Interviewer: The target is a bacterial transposase IS200-like domain-containing protein: MRRRHQRLNFVGSLHFVTTVTLERGNWFVSVNACTEILTIFEHYRKQCGLDCFGYVLMPDHLHALLMQTADDKTVSQFMNSLKRETSKSLHLADFAADTLWRERYDDVLIPGQRAAAARIEYMHYNPVRRGLVTEATDYLWSSVRFYFELSDHGLVTLSRP

The starting binder is a nanobody, numbered sequentially along its chain: QVQLVESGGSLVQPGGSLRLSCAASGRSVWSLTMGWFRQAPGKEREFVAAISWSGVRTNYADSAKGRFTLSRDNTKNTVYLQMNSLKPDDTAVYYCAAGRNVTPTSSEKKYDYWGQGTQVTVSS

This is the structural model for those sequences.
Amino acid sequence: MRRRHQRLNFVGSLHFVTTVTLERGNWFVSVNACTEILTIFEHYRKQCGLDCFGYVLMPDHLHALLMQTADDKTVSQFMNSLKRETSKSLHLADFAADTLWRERYDDVLIPGQRAAAARIEYMHYNPVRRGLVTEATDYLWSSVRFYFELSDHGLVTLSRP
Amino acid sequence: QVQLVESGGSLVQPGGSLRLSCAASGRSVWSLTMGWFRQAPGKEREFVAAISWSGVRTNYADSAKGRFTLSRDNTKNTVYLQMNSLKPDDTAVYYCAAGRNVTPTSSEKKYDYWGQGTQVTVSS
């Protein structure tokens, strides 16, 4: 049975994506690892012309809210490039996994601004809920600091919903 | 900076209803958690209710649960407090507050911006 709404790609489609490390390995803990993942994320976001409305890089997974802006450059293409290139990069840095990510990722179409805001809040709260920080604004690897205007220089260029 | 302007406070009979509004304006208003506190004469300011930026998360003080409903309209950067079944004990100045907290907390320290207050009086 096919999943309803999975990977439906059109200009203006808004996608909440989740990708999880193989066996939920905690690969994204060091500054170097997190910086590398988000640098690759931003490179391919620009290449695919996607708007990013929010993200969080957790030790064992990534969430992002992404919008397709061109017919021939999809969120699926971005995710394939991201997963491939981050796997290569961390493998070369002698992280023992040959495959960084699970084969599949989740892609949920978001129907409007209220649902988008809810997913952004979910992403920003996740480090607090997981006990990584006591305040969301102390977690460097999410979009929260953009939303509270605490930093102009995050690694990912964000769009306002 | 953010400015908060409350409206809707008035005199009402016990059992009556009021709707308070708080409009936010200024820079950076588009992601704030907003809420209401109140202060009766001679008492400490107390938490009433707060709502997250998305509207998904709310928090109500026990005294407000079942009687008050908080909602927001982000196209107007405005929150509304619908107060039903009002009692003389609800008489207070109601203050709008806004903060950079991701979740709607009852801790007044987490709210950076405050309005001037609107008077609600419940009396026969």

Where do they meet?

Designer: On a largely helical patch of the target. The binder's CDR1 lies against target Y147 and E149, CDR2 against A117, I120 and E121, and CDR3 against Y125, E135 and F148. All structures and binding effects here are computed predictions, not experimental findings.

Interviewer: The first trial is S31P/R100K/V102I. S31 hydrogen-bonds to the backbone of target Y147, while R100 and V102 touch target F148. Favourable or unfavourable?

Designer: Neither; it looks neutral in the prediction, so the starting design stays. P31 loses the hydrogen bond but rests against Y147 and F148. K100 keeps F148, and I102 trades it for target E121. New packing may offset what is lost.

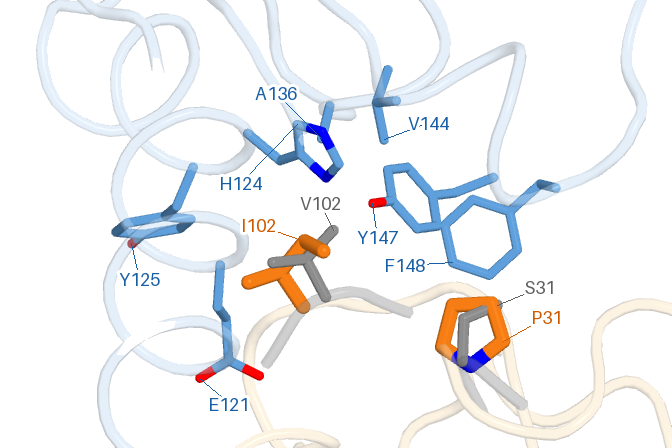
V102I and S31P near target Y125, Y147 and F148, with old side chains gray, new ones orange and target residues blue. These views use one predicted model apiece and draw its polar contacts as dashes; some don't hold up in repeat predictions, and the text doesn't count them.

Interviewer: In R57Y/R100I/T103S, R57 starts out salt-bridged to target E121, with R100 on F148 and T103 on Y125. Does the variant bind less well?

Designer: Yes, it is predicted to bind far less well, with no reliable placement on the target. Two positive charges go at once, but no single substitution can be blamed.

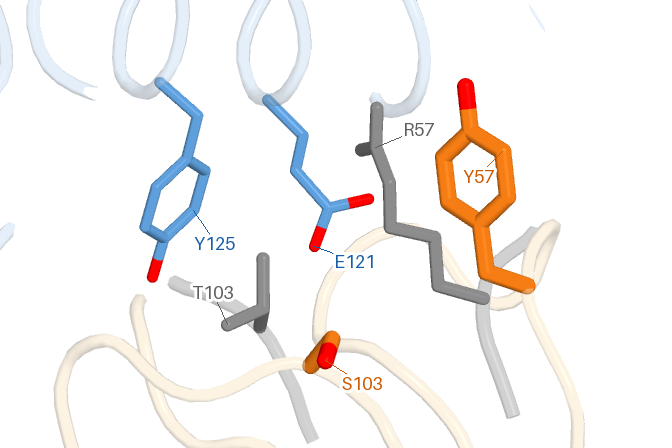
R57Y and T103S beside target E121 and Y125.

Interviewer: Take W30Y/S54A/R57Y. W30 touches target F146, Y147 and R160, while S54 hydrogen-bonds to E121, R57's salt-bridge partner. Is this the better binder?

Designer: No, predicted comparable, and it isn't kept. Y30 retains only R160. A54 keeps its backbone hydrogen bond to E121, and Y57 lies against E121 and Y125. The salt bridge seems dispensable here, perhaps because aromatic packing compensates.

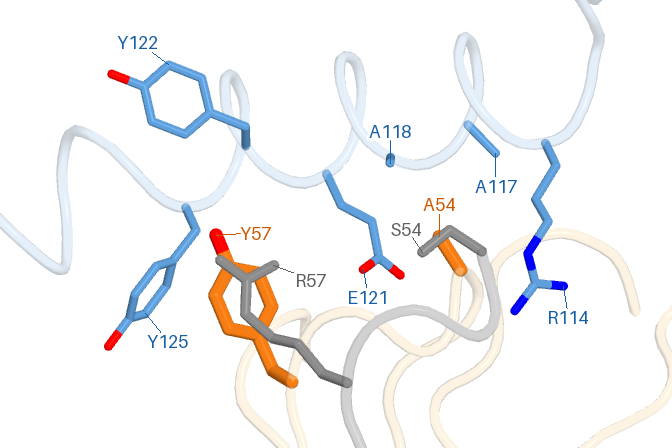
S54A and R57Y near target A117, E121 and Y125.

Interviewer: Say we engineer in W53M. This CDR2 tryptophan contacts target A117, I120, Y147 and P161, and its backbone bonds to E121. Gain, loss or no real change?

Designer: A predicted gain, making this the best design so far. M53 touches A117, I120 and E121, and binder S28 switches its hydrogen bond from target E149 to R160. Flexible methionine may fit the helix more comfortably than a rigid ring, though the contacts alone don't explain the gain.

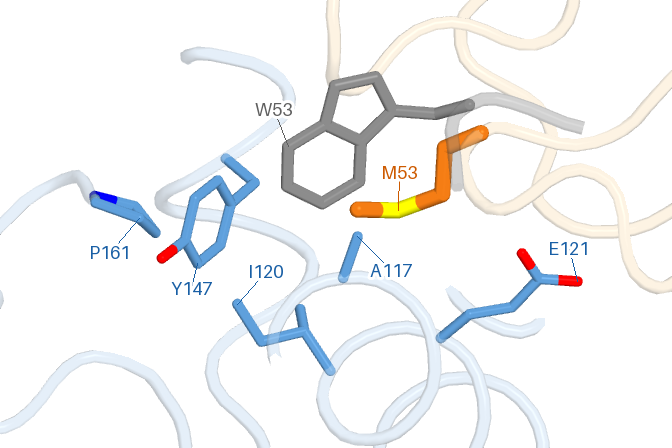
W53M among target A117, I120, E121, Y147 and P161.

Interviewer: Would S28Q/R100V/T103M mature affinity? S28 bonds to target R160, R100 now hydrogen-bonds to the backbone of F148 as well as packing there, and T103 grazes Y125.

Designer: No, predicted affinity erodes sharply, and no convincing complex emerges. Valine cannot make arginine's side-chain hydrogen bond, though the other substitutions may contribute.

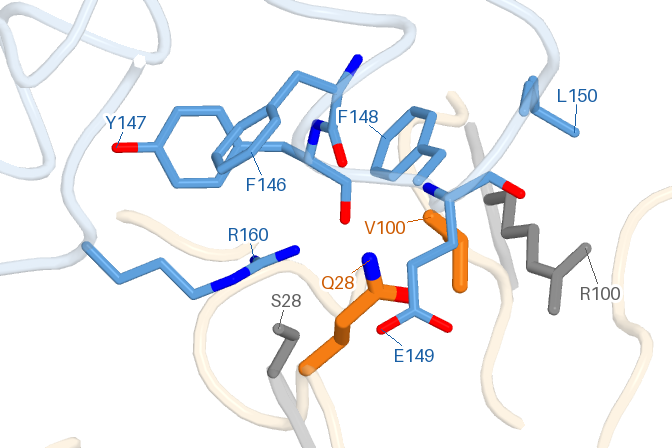
S28Q and R100V near target F148, E149 and R160.

Interviewer: Is S31G/S54N/K110R favourable? S31 touches target Y147, S54 sits against A117, A118 and E121, and K110 pairs with E135.

Designer: It is strongly unfavourable in the model, with no dependable binding arrangement. Asparagine might crowd the helix and glycine might loosen CDR1, but their effects can't be separated.

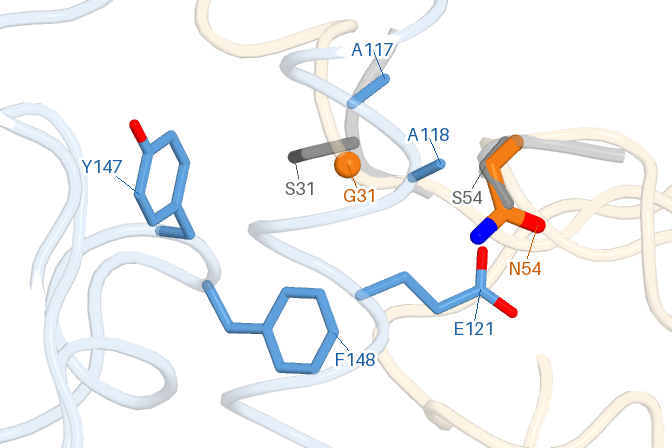
S54N and S31G near target A117, E121 and Y147.

Interviewer: R27Y/M53R/R100M replaces R27's salt bridge to target E149, M53's contacts with the helix and R100's with F148. Does it bind less well than the best design so far?

Designer: Yes, far less well by prediction, and its position is uncertain. Removing an ion pair and putting a charge beside hydrophobic I120 could both hurt, as could losing R100.

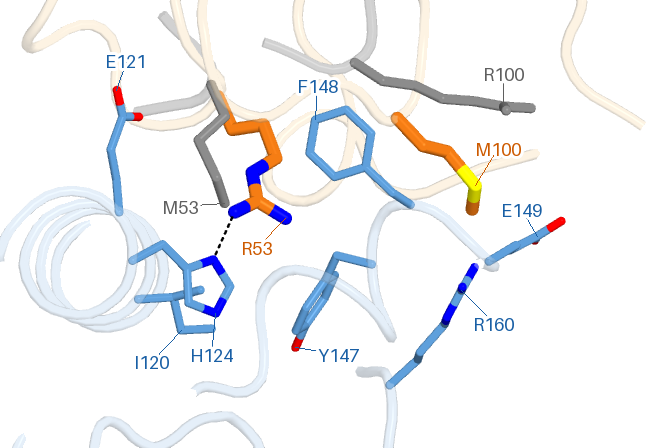
M53R and R100M near target I120, E121 and F148.

Interviewer: What about T103V alone, where threonine just brushes target Y125? Is that the better binder?

Designer: No, predicted worse. V103 does settle against Y125, and binder S28 regains a hydrogen bond to target E149. Those contacts don't account for the decline.

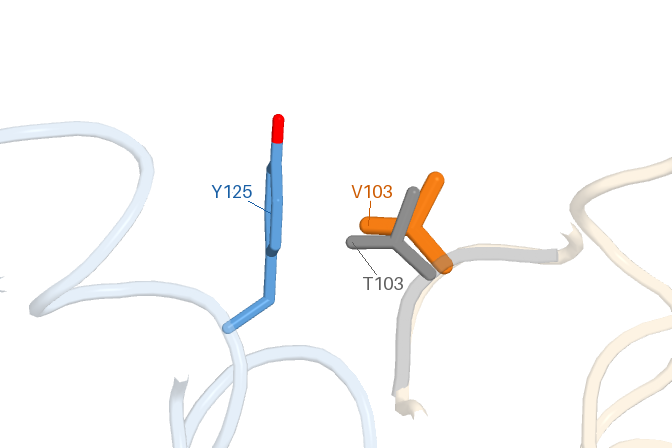
T103V beside target Y125.

Interviewer: Suppose we make M53W/R100S/N101S. M53 sits on target A117, I120 and E121, R100 holds F148, and N101 skims it. Gain or loss?

Designer: A large predicted loss, without a trustworthy complex. Tryptophan was accommodated in the starting design, so suspicion falls more on CDR3, especially on position 100, a recurring feature of the large losses.

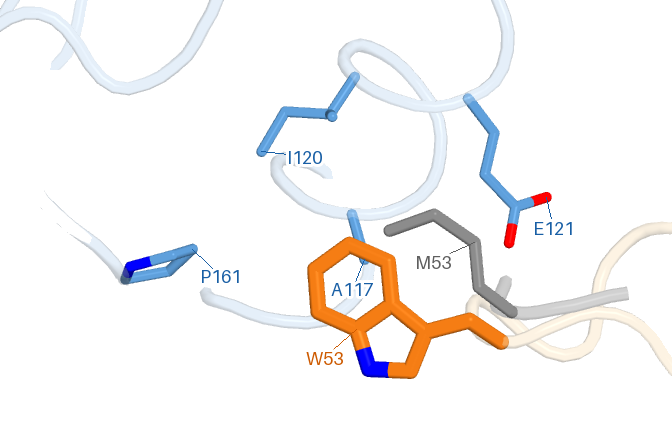
M53W near target A117, I120, E121 and P161.

Interviewer: Would R100T by itself, replacing that arginine on target F148, mature affinity?

Designer: No, computed affinity falls steeply and the binder finds no clear placement. This isolates position 100. Isoleucine, valine, methionine and serine also appear there only in much poorer variants, while lysine appears in a neutral one. Length and positive charge together probably matter.

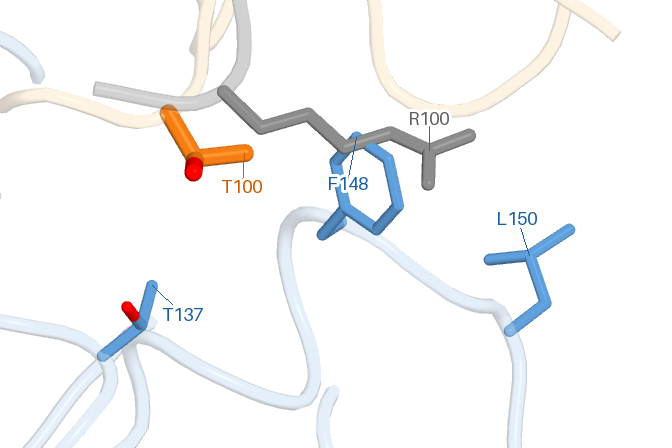
R100T near target T137, F148 and L150.

Interviewer: In CDR2, S52 hydrogen-bonds to target E121. Is S52R favourable or unfavourable?

Designer: Very unfavourable, the model suggests, leaving no credible complex. Arginine complements glutamate in charge, but probably lacks room where a small serine already reaches it.

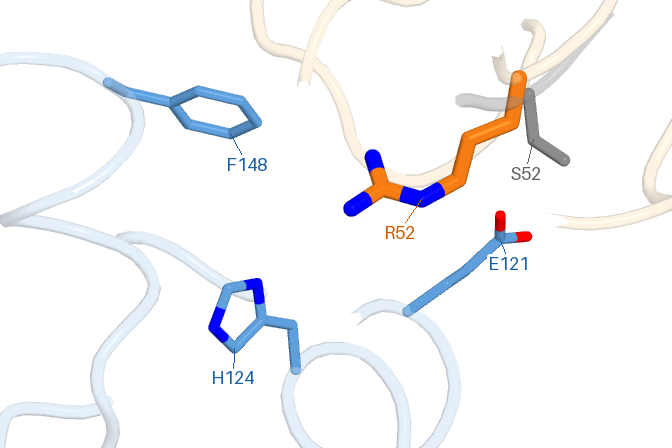
S52R near target E121, H124 and F148.

Interviewer: For G55A/N101R/T103V, the old residues only graze target E121, F148 and Y125, respectively. Does this bind less well?

Designer: No, it is predicted to bind better and becomes the best design so far. R101 forms a salt bridge with target E135, V103 meets Y125, and A55 lightly touches R114 and E121. Binder L32 also picks up F148. Since T103V alone was worse, the salt bridge is a plausible contributor, though it isn't isolated.

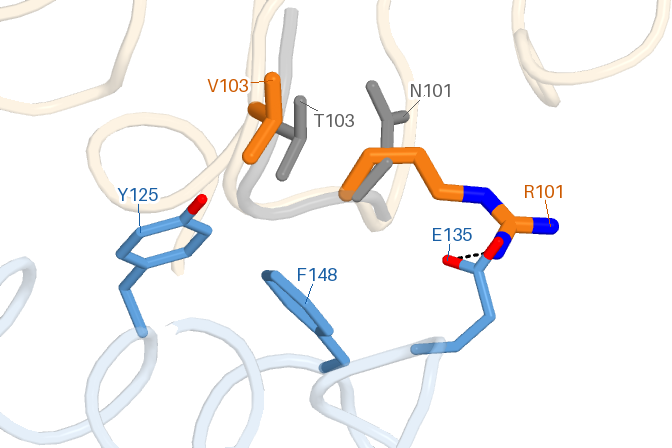
N101R and T103V near target Y125, E135 and F148.

Interviewer: S54 packs against target A117 and A118 and bonds to E121 through both backbone and side chain. Is S54G the better binder?

Designer: No, predicted far worse, with no well-defined complex. Alanine was tolerated alongside other substitutions, so the missing hydroxyl may not be the whole explanation. Glycine also removes side-chain packing and may make the loop too flexible.

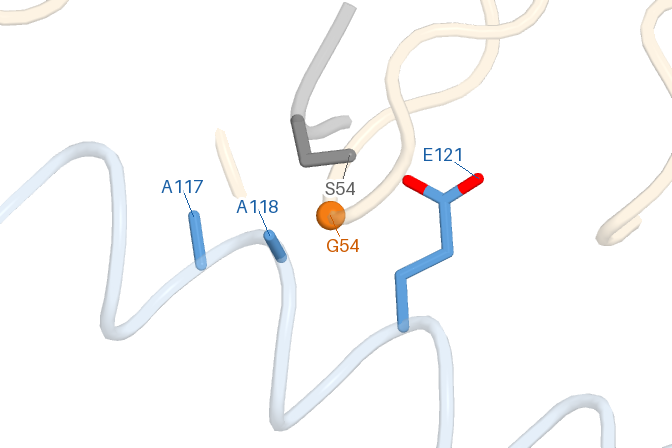
S54G beside target A117, A118 and E121.

Interviewer: Say we introduce S28L/L32F/R101W. S28 bonds to target R160, L32 touches F148, and R101 pairs with E135. Gain, loss or no change?

Designer: A heavy predicted loss, and the binder can't be placed with confidence. The salt bridge becomes impossible and all three side chains grow bulkier, so lost charge or crowding could be responsible.

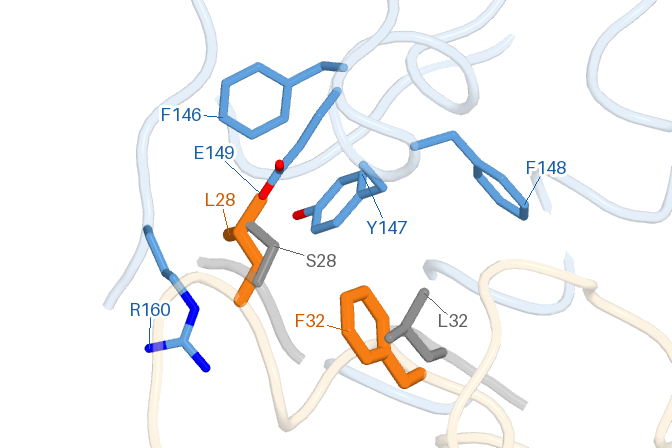
S28L and L32F near target Y147, F148 and R160.

Interviewer: Would S28V/T105G/S106G mature affinity? S28 has that bond to target R160, while T105 and S106 in CDR3 make no lasting target contact.

Designer: Yes, predicted affinity improves, and these substitutions are kept. V28 nestles against target F148 and E149. Binder S31 regains its hydrogen bond to Y147's backbone and touches F148, while R100 reaches L150. Valine may seat CDR1 better, but the glycines, still making no steady contact, could help by letting CDR3 adjust.

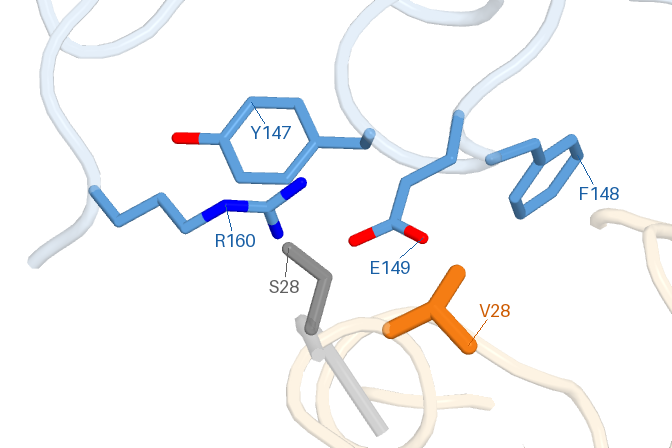
S28V near target Y147, F148, E149 and R160.

Interviewer: Which design comes out best overall?

Designer: That one, carrying S28V/W53M/G55A/N101R/T103V/T105G/S106G. It is predicted to bind far better than the start, with a confidently modelled interface: QVQLVESGGSLVQPGGSLRLSCAASGRVVWSLTMGWFRQAPGKEREFVAAISMSAVRTNYADSAKGRFTLSRDNTKNTVYLQMNSLKPDDTAVYYCAAGRRVVPGGSEKKYDYWGQGTQVTVSS

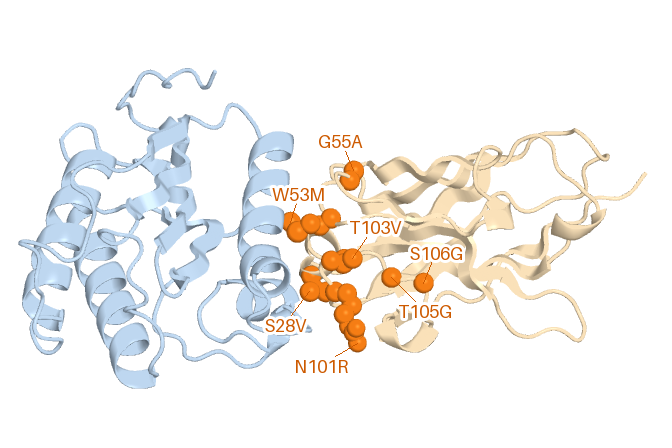
The final complex, with the target pale blue, the binder pale orange and side chains that differ from the start as orange spheres.

Interviewer: What does this target want from a binder?

Designer: The predictions favour small residues at binder positions 52 and 54, whose serines hydrogen-bond to target E121, and methionine over tryptophan at 53, against A117 and I120. They favour a long, positive side chain at 100, beside target F148. The best design also pairs R27, R57 and R101 with target E149, E121 and E135, respectively, although tyrosine can be tolerated at 57. Its hydrophobic contacts put V28, L32 and V102 on F148, W30 on Y147, and V102 and V103 on Y125.

The predictions argue against arginine at 52, glycine at 54 and short, uncharged residues at 100. They also caution against adding a contact for its own sake, since valine at 103 appears in an improved design only alongside other substitutions.